Designing a nanobody against an archaeal TrmB domain

An arginine near the end of a helix marks this site, offering a binder both a long side chain to lean on and a backbone to hydrogen-bond with. It belongs to a TrmB N-terminal domain-containing transcription regulator from unclassified Candidatus Bathyarchaeota.

Target sequence: MLYVKRGSGFCMPLSKFEALVLMALAREGPLTITGIRRHTGISPSAVYTAVRGLRVKGLVVEEQEKEFPFRRFITATEKGLKVAGLLRDVEKLLQGG

Starting nanobody: EVQLVESGGGLVQPGGSLRLSCAASGFTFKYAAMSWVRQAPGKGLEWVSYINWFDGTTNYADSVKGRFTISRDNSKNTLYLQMNSLRAEDTASYYCARGRRSYYILAVWGQGTLVTVSS

Predicted complex (target, then binder):
């Protein structure tokens, strides 16, 4: 049995690509779509889809620079950073444990 | 509300040392990347140092490498900058900021703390 029904119900919290993108943003800070592709190595369409899913979940926002060249960045929200930190802690426990 | 309050500036002779502090509130400090930036009188902003929350990586501007050390204490929500071997060109108002300059949409800054290096 892969999950426990009582207490919270089970659902997969993030897709593989959503997790990769979120962890890249947590590690590097805000990134453009091109920056996310560079740090994750996944296709442009996969990045776009993952960013959209993360936005729906409230884990990232898009922000525009206030100064030239006015680039658009994907930025982890405070909730997104907390989720990334928890995922990092899980990874550490699995590796050390 | 996000607040950053710098302290520890003052007048010091060349070769001296100062330690700057930045008290943070209104956000989860332990999950925030933090920077120090400075502005010399009549000049633009210069990024000084950065510390990553995720893996603890630190980076410094070439002008301060080997003399300045950034650190943080997550239990006290405080960012530090230890400044040694101070030079006249280090005279500036020093600001802590959330984030890093290269990937940064304007974050909250404090009012700064003035460091004057003069004999």
């Amino acid at each position: 049995m892969l999950y426990v029904k009582r207490g919270s119900g089970f659902c997969m919290p993030l897709s593989k690509f959503e997790a990769l993108v979120l962890m890249a943003l947590a590690r590097e800070g805000p990134l453009t779509i091109t920056g996310i592709r560079r740090h994750t190595g996944i296709s442009p369409s996969a990045v776009y889809t993952a960013v959209r899913g993360l936005r729906v979940k409230g884990l990232v926002v898009e922000e525009q620079e206030k100064e030239f060249p006015f680039r658009r960045f994907i930025t982890a929200t405070e909730k997104g950073l907390k989720v990334a930190g928890l995922l990092r802690d899980v990874e550490k426990l699995l590796q050390g444990g | 509300e996000v607040q950053l309050v710098e302290s520890g500036g003052g007048l010091v002779q060349p070769g001296g040392s100062l330690r700057l502090s930045c008290a943070a509130s209104g956000f989860t400090f332990k999950y925030a990347a933090m920077s120090w930036v400075r502005q010399a009188p009549g000049k633009g902003l210069e990024w000084v140092s950065y510390i990553n929350w995720f893996d603890g990586t630190t980076n410094y501007a070439d002008s301060v490498k080997g003399r300045f050390t950034i650190s943080r204490d997550n239990s006290k929500n405080t960012l530090y900058l230890q400044m040694n071997s101070l030079r006249a060109e280090d005279t500036a108002s020093y600001y802590c900021a959330r984030g890093r300059r290269s990937y940064y949409i304007l974050a909250v800054w404090g009012q700064g703390t003035l460091v004057t290096v003069s004999s």

Every structure here, and every verdict on binding, is computed rather than measured. Numbering runs sequentially along each chain, with no antibody scheme.

That arginine is target R27. At the start, the binder's CDR2 loop meets it and nearby A26 through N52, W53 and F54. CDR1 reaches target E78, L81 and K82, while CDR3 rests against target P30, L31 and F73. Each round makes replacements in the current lead, the best design so far.

1. Problem: What do Y to L at position 50, N to R at 52, F to M at 54 and Y to L at 103 do to the strength of the complex? Solution: They are predicted to weaken it, and no reliable pose emerges. Binder N52 had hydrogen-bonded to the backbone of target R27, with F54 against M23, A26, R27 and R88. Adding an arginine near those target arginines may be unfavorable, but no single replacement can be blamed.

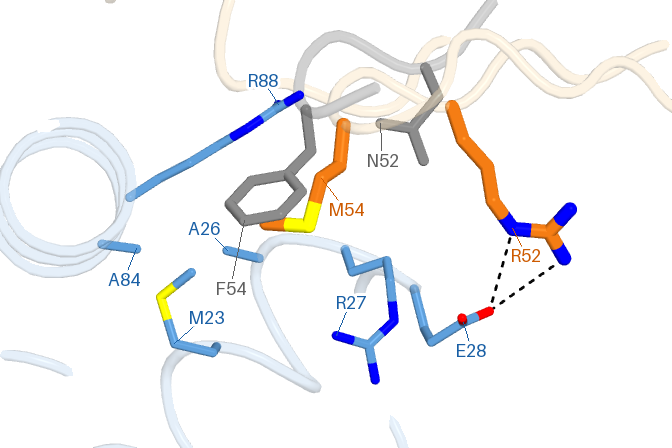
F to M at 54 and N to R at 52, with old side chains gray, new ones orange and target residues, including M23, R27 and R88, blue. These views use one predicted model apiece and draw its polar contacts as dashes; a bond that most other predictions lack is treated as absent in the text.

2. Problem: Do Y to Q at position 31 and Y to F at 103 help or hurt? Solution: They hurt, in the prediction, and leave the pose uncertain. In the lead, binder Y31 lies against target L81 and K82, a greasy surface that polar glutamine may suit poorly. Position 103 loses only a hydroxyl, though its share of the effect is unknown.

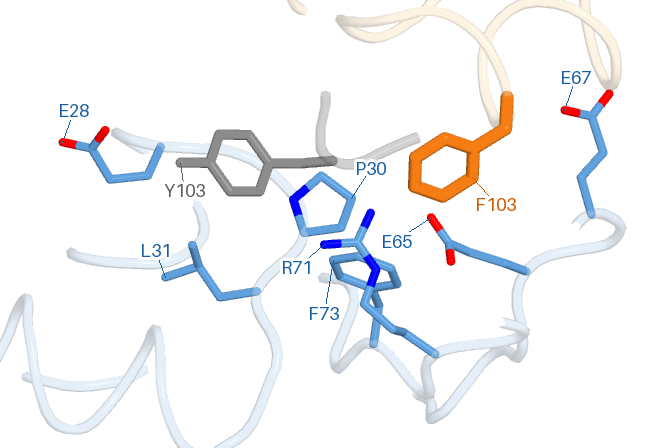
Y to F at 103, laid onto the earlier pose, with target P30, L31 and F73.

3. Problem: Would the binder bind better or worse after T to I at position 58? Solution: Better, by prediction, and this becomes the current lead. Neither residue at this CDR2 position keeps a steady hold on the target, though binder D55 now leans on target R27. The benefit may be indirect, through a change in how the loop sits.

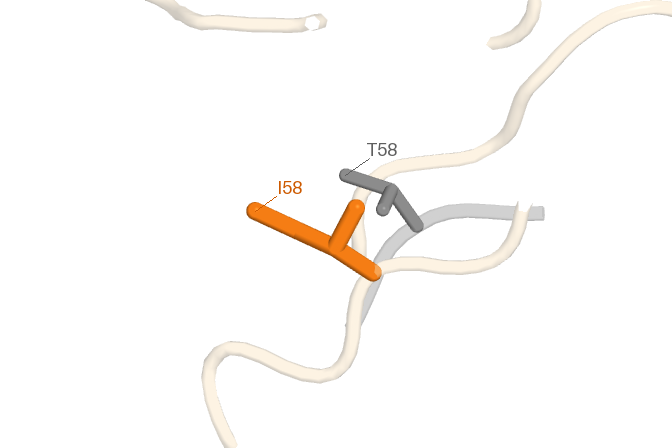
T to I at 58, with no target residue near enough to draw.

4. Problem: Would F to Y at position 54 and I to L at 105 tighten or loosen the grip? Solution: Loosen it, the modelling says, with no dependable pose. Binder F54 nestles among target M23, A26, R27, A84 and R88, where an added hydroxyl may be hard to accommodate. Binder I105 only grazes target E65, making position 54 the likelier, but unproven, cause.

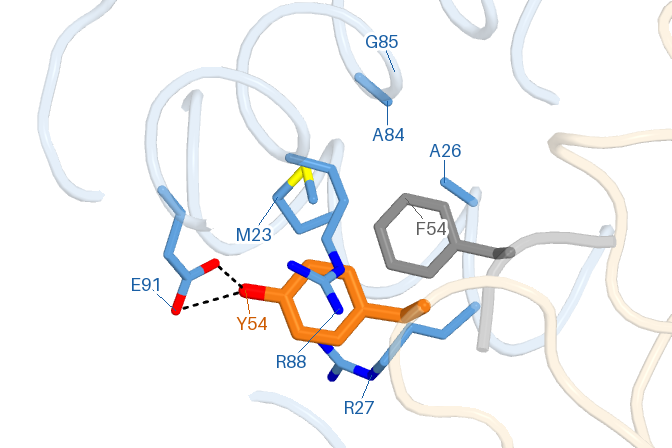
F to Y at 54, with target M23, A26, R27, A84 and R88.

5. Problem: W to L at position 53, R to P at 100, Y to K at 103 and I to T at 105: keep or toss? Solution: Toss; predicted binding worsens sharply and the pose is unresolved. The replacements remove both the binder's W53 ring, which covers target A26, L81 and G85, and its R100 salt bridge to target E28. Proline could also distort CDR3.

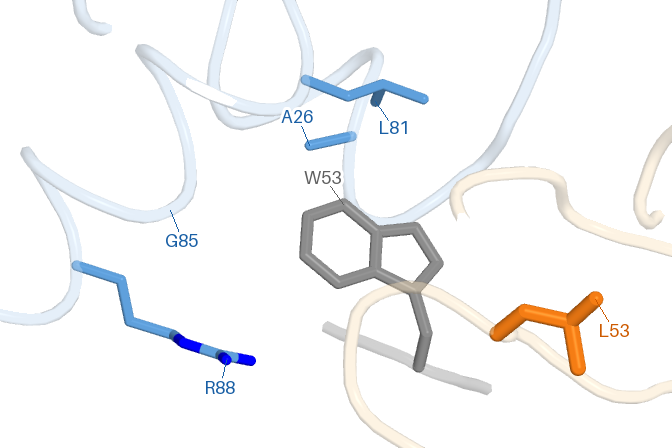
W to L at 53, with target A26, L81, G85 and R88.

6. Problem: Hey, Y to H at position 31: good idea or bad idea? Solution: Bad idea; computed binding drops steeply, and the binder cannot be placed with confidence. This lone replacement shows that the CDR1 position matters. Histidine is smaller and more polar than tyrosine, and probably a poor partner for target L81 and the hydrocarbon stem of K82.

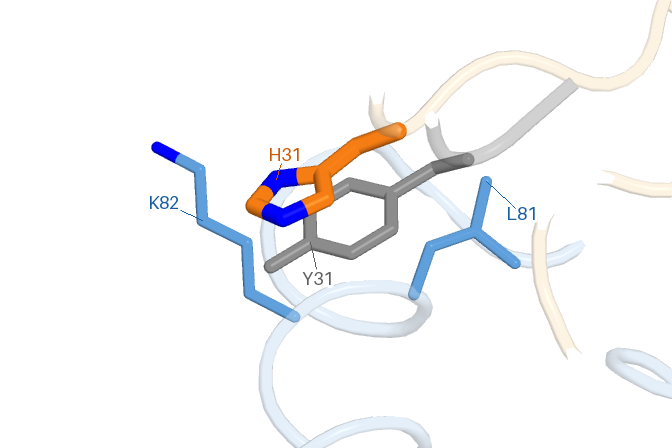
Y to H at 31, with target L81 and K82.

7. Problem: What do N to D at position 52 and R to L at 100 do to the strength of the complex? Solution: They are expected to weaken it greatly, and no trustworthy pose remains. Aspartate lacks the amide hydrogens that binder N52 can offer the target R27 backbone. Leucine cannot reproduce binder R100's salt bridge and backbone hydrogen bond with target E28. Either loss could matter.

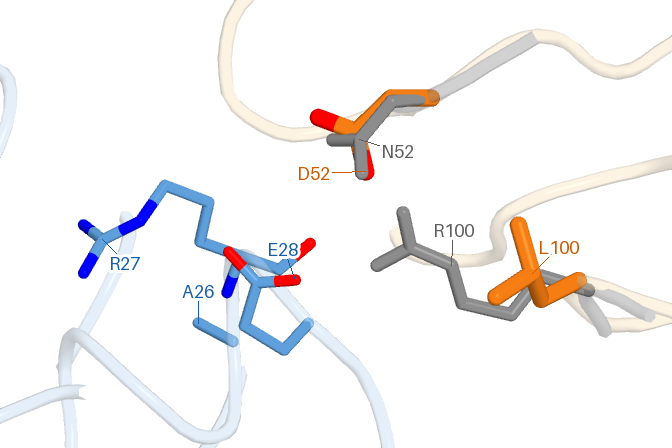
R to L at 100 and N to D at 52, laid onto the earlier pose, with target A26, R27 and E28.

8. Problem: Do Y to W at position 31 and Y to W at 50 help or hurt? Solution: They hurt the predicted binding badly and leave no clear pose. Binder Y31 already covers target L81 and K82, while Y50 just brushes target R27. The larger rings may simply not fit at one or both positions.

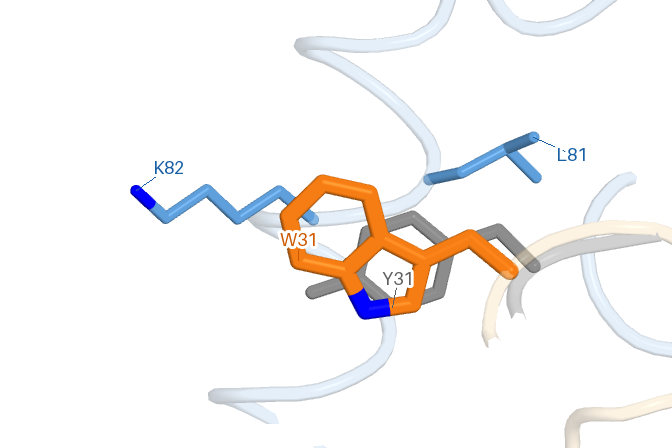
Y to W at 31, with target L81 and K82.

9. Problem: Would the binder bind better or worse after Y to E at position 31 and Y to V at 103? Solution: Much worse, according to the model, which cannot settle on a pose. Glutamate might seem a match for target K82, but it also puts a charge beside oily L81. Valine may be too short to reach target L31 as binder Y103 does.

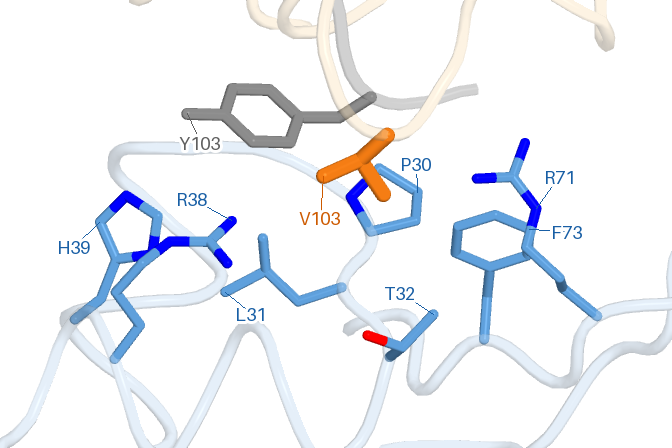
Y to V at 103, with target P30, L31 and F73.

10. Problem: Would T to K at position 28 and F to E at 54 tighten or loosen the grip? Solution: Loosen it considerably, by prediction, with the pose in doubt. Both charges look complementary, lysine to target E78 and glutamate to target R27 and R88. They apparently fail to repay the loss of binder T28's hydrogen bond to E78, F54's nonpolar packing, or both.

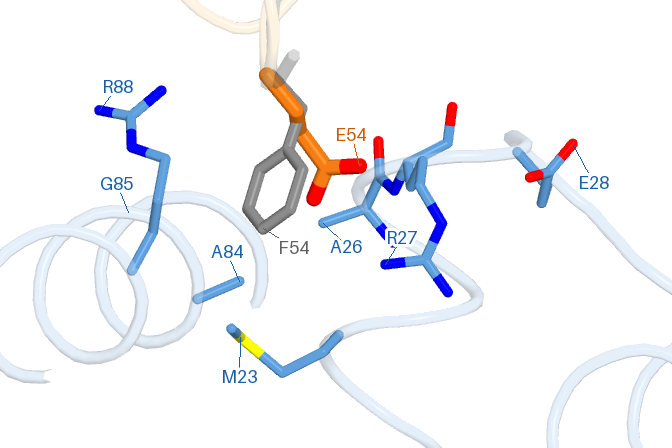
F to E at 54, laid onto the earlier pose, with target M23, R27 and R88.

11. Problem: N to W at position 52 and W to L at 53: keep or toss? Solution: Toss; modelled binding is far poorer, and no convincing pose appears. The lead uses these residues to hydrogen-bond to the backbone of target R27 and A26. Moving the tryptophan one place earlier probably crowds the first contact and gives up the second.

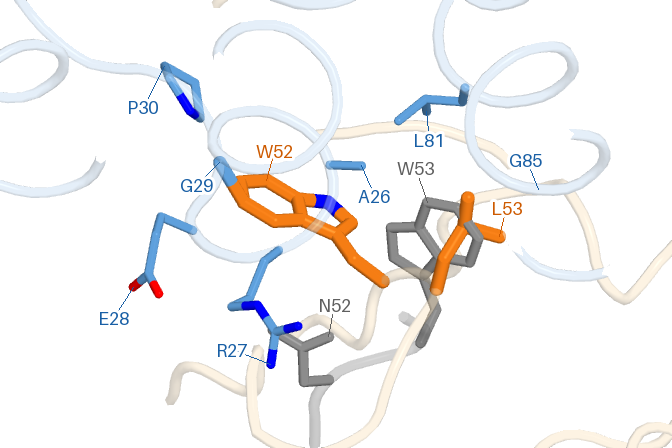
W to L at 53 and N to W at 52, with target A26, R27 and L81.

12. Problem: Hey, W to I at position 53 and Y to K at 104: good idea or bad idea? Solution: Bad idea; predicted affinity falls a long way, without a credible pose. Isoleucine is greasy but lacks tryptophan's broad face for target A26, L81 and G85. Lysine also displaces the binder ring that lies on target P30 and F73, so the blame is unassigned.

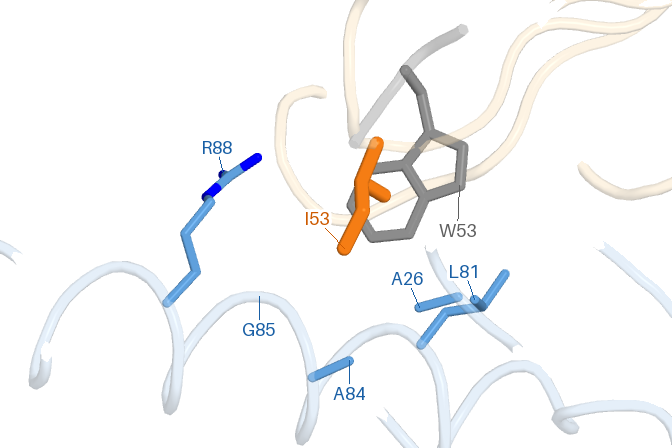
W to I at 53, with target A26, L81 and G85.

13. Problem: What do A to H at position 33 and Y to G at 104 do to the strength of the complex? Solution: They are predicted to strengthen it, and both enter the current lead. Where alanine made no steady contact, binder H33 hydrogen-bonds to the backbone of target A26 and R27 and rests against R27. Binder G104 gives up target P30 and F73, W53 loses its hydrogen bond to A26, and D55 leaves R27. The new histidine bonds plausibly outweigh these losses, though glycine may contribute.

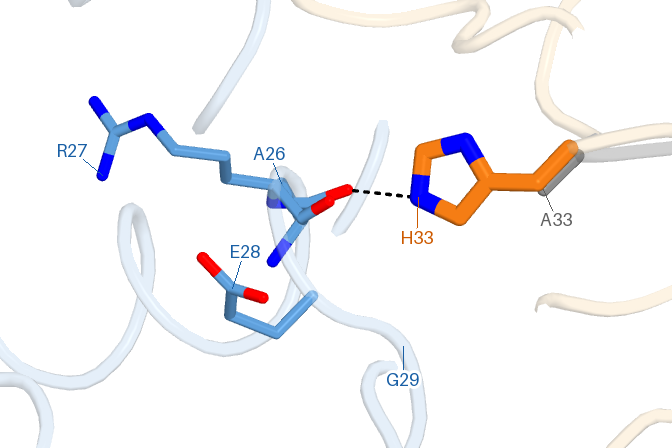
A to H at 33, with target A26, R27, E28 and G29.

14. Problem: Do Y to F at position 31, Y to R at 50, N to L at 52 and Y to W at 103 help or hurt? Solution: They hurt, computationally. Binder F31 keeps target L81 and K82 and adds E78, and I105 gains target E65. But R50, L52 and W103 make no lasting contacts, and H33 stops leaning on target R27. Losing the hydrogen bond at 52 and the contacts of 103 with target L31 and F73 may explain the decline.

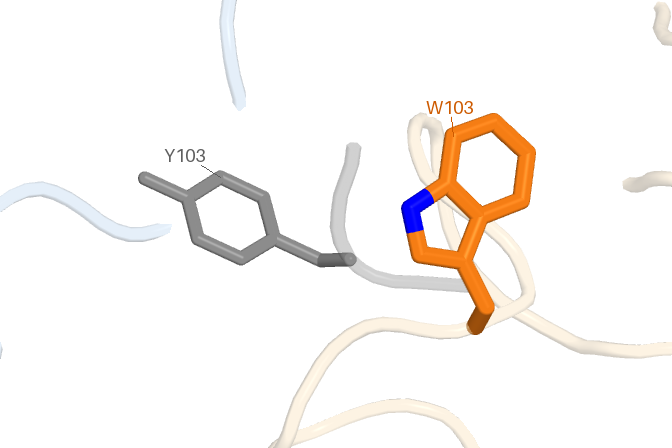
Y to W at 103, with the old binder laid onto the new pose and no target residue near enough to draw.

15. Problem: Would the binder bind better or worse after F to L at position 29, K to N at 30, H to A at 33 and A to G at 107? Solution: Far worse, the prediction says, and the pose shifts. Binder A33 touches target E28 but cannot make histidine's backbone bonds, while the other replaced positions stay out of steady contact. Binder T28 loses its bond to target E78, and W53 trades L81 for R88. New bonds from binder Y50 and W53 to the backbone of target R27 and A26 apparently do not compensate.

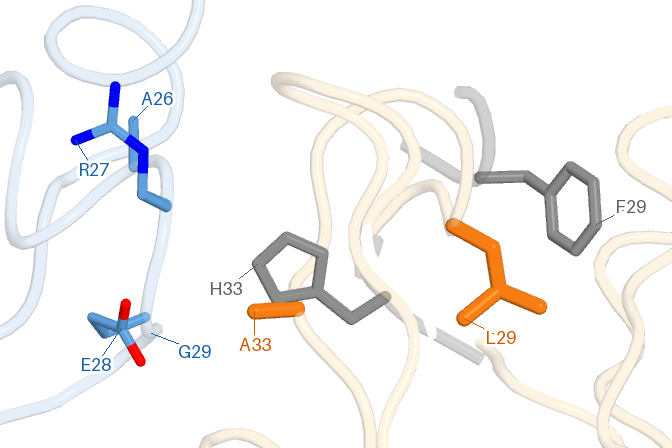
H to A at 33 and F to L at 29, with target A26, R27 and E28.

16. Problem: Would K to E at position 30, Y to L at 31, I to Y at 105 and A to T at 107 tighten or loosen the grip? Solution: Tighten it, by prediction, and all join the current lead. Binder L31 preserves the contact with target L81 and K82, and Y105 covers target P30 and F73, the patch Y104 once occupied. E30 and T107 have no steady partners. Elsewhere, binder W53 and R100 regain bonds to the backbone of target A26 and E28, D55 returns to R27, and Y103 leaves target L31. The new ring is an appealing explanation, but is not tested alone.

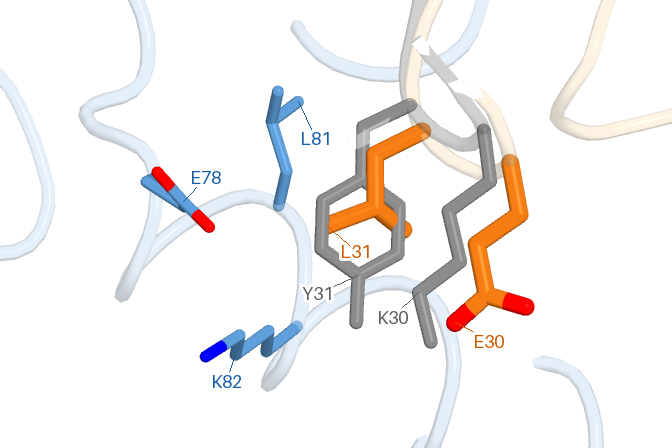
Y to L at 31 and K to E at 30, with target E78, L81 and K82.

17. Problem: Y to N at position 50: keep or toss? Solution: Either; predicted binding is about the same, and the lead keeps Y50. The tyrosine only skims target R27 and asparagine makes no steady contact, so there seems little to lose.

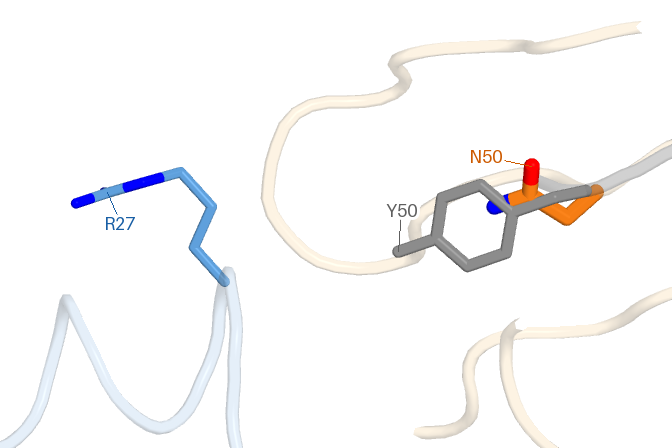
Y to N at 50, with target R27.

18. Problem: Hey, W to Q at position 53: good idea or bad idea? Solution: Bad idea; computed affinity plunges and the pose becomes unreliable. Glutamine can donate a hydrogen bond, but cannot cover target A26, L81 and G85 as tryptophan does. Together with the leucine and isoleucine variants, this lone replacement suggests that the broad ring matters.

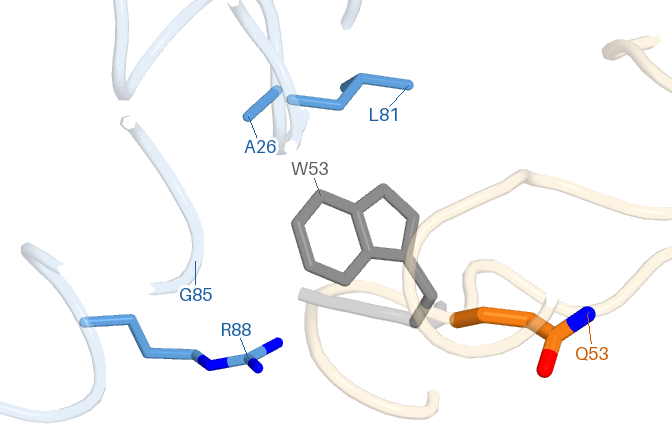
W to Q at 53, with target A26, L81, G85 and R88.

The best design is the lead from round 16, which also carries the replacements from rounds 3 and 13. It is predicted to bind far better than the start, with moderate confidence in its interface.

Final nanobody: EVQLVESGGGLVQPGGSLRLSCAASGFTFELAHMSWVRQAPGKGLEWVSYINWFDGTINYADSVKGRFTISRDNSKNTLYLQMNSLRAEDTASYYCARGRRSYGYLTVWGQGTLVTVSS

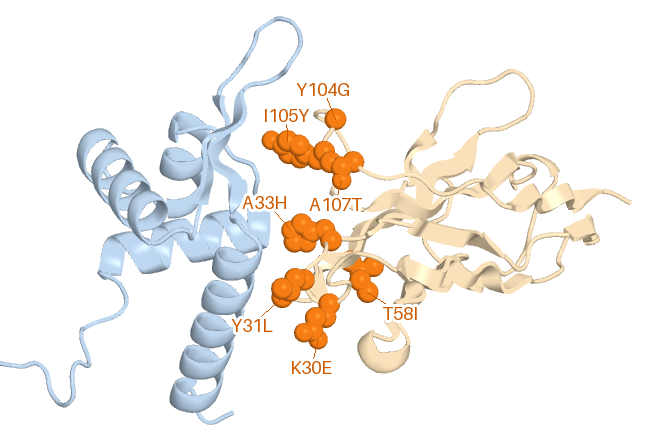
The final complex, with the target pale blue, the binder pale orange and side chains that differ from the start as orange spheres.

What does this target want? The predictions favor a core of binder W53 and F54, with rings spread over target M23, A26, L81, A84 and G85 and against R27 and R88. Beside them, they favor hydrogen-bonding side chains, H33 and N52, for the backbone of target A26 and R27. Binder R100 supplies a positive partner for target E28, and T28 a small hydroxyl for target E78.

At the edges, the predictions favor a mid-sized hydrophobic residue such as leucine at binder position 31, facing target L81 and K82, and a CDR3 ring such as Y105 over target P30 and F73. Isoleucine at 58 helps without a steady contact, while position 50 tolerates asparagine. Avoid shrinking W53 or putting histidine at 31. With less certainty, since these replacements came in groups, avoid other polar or oversized residues at 31, replacing F54, and giving up the polar contacts at 33, 52 and 100.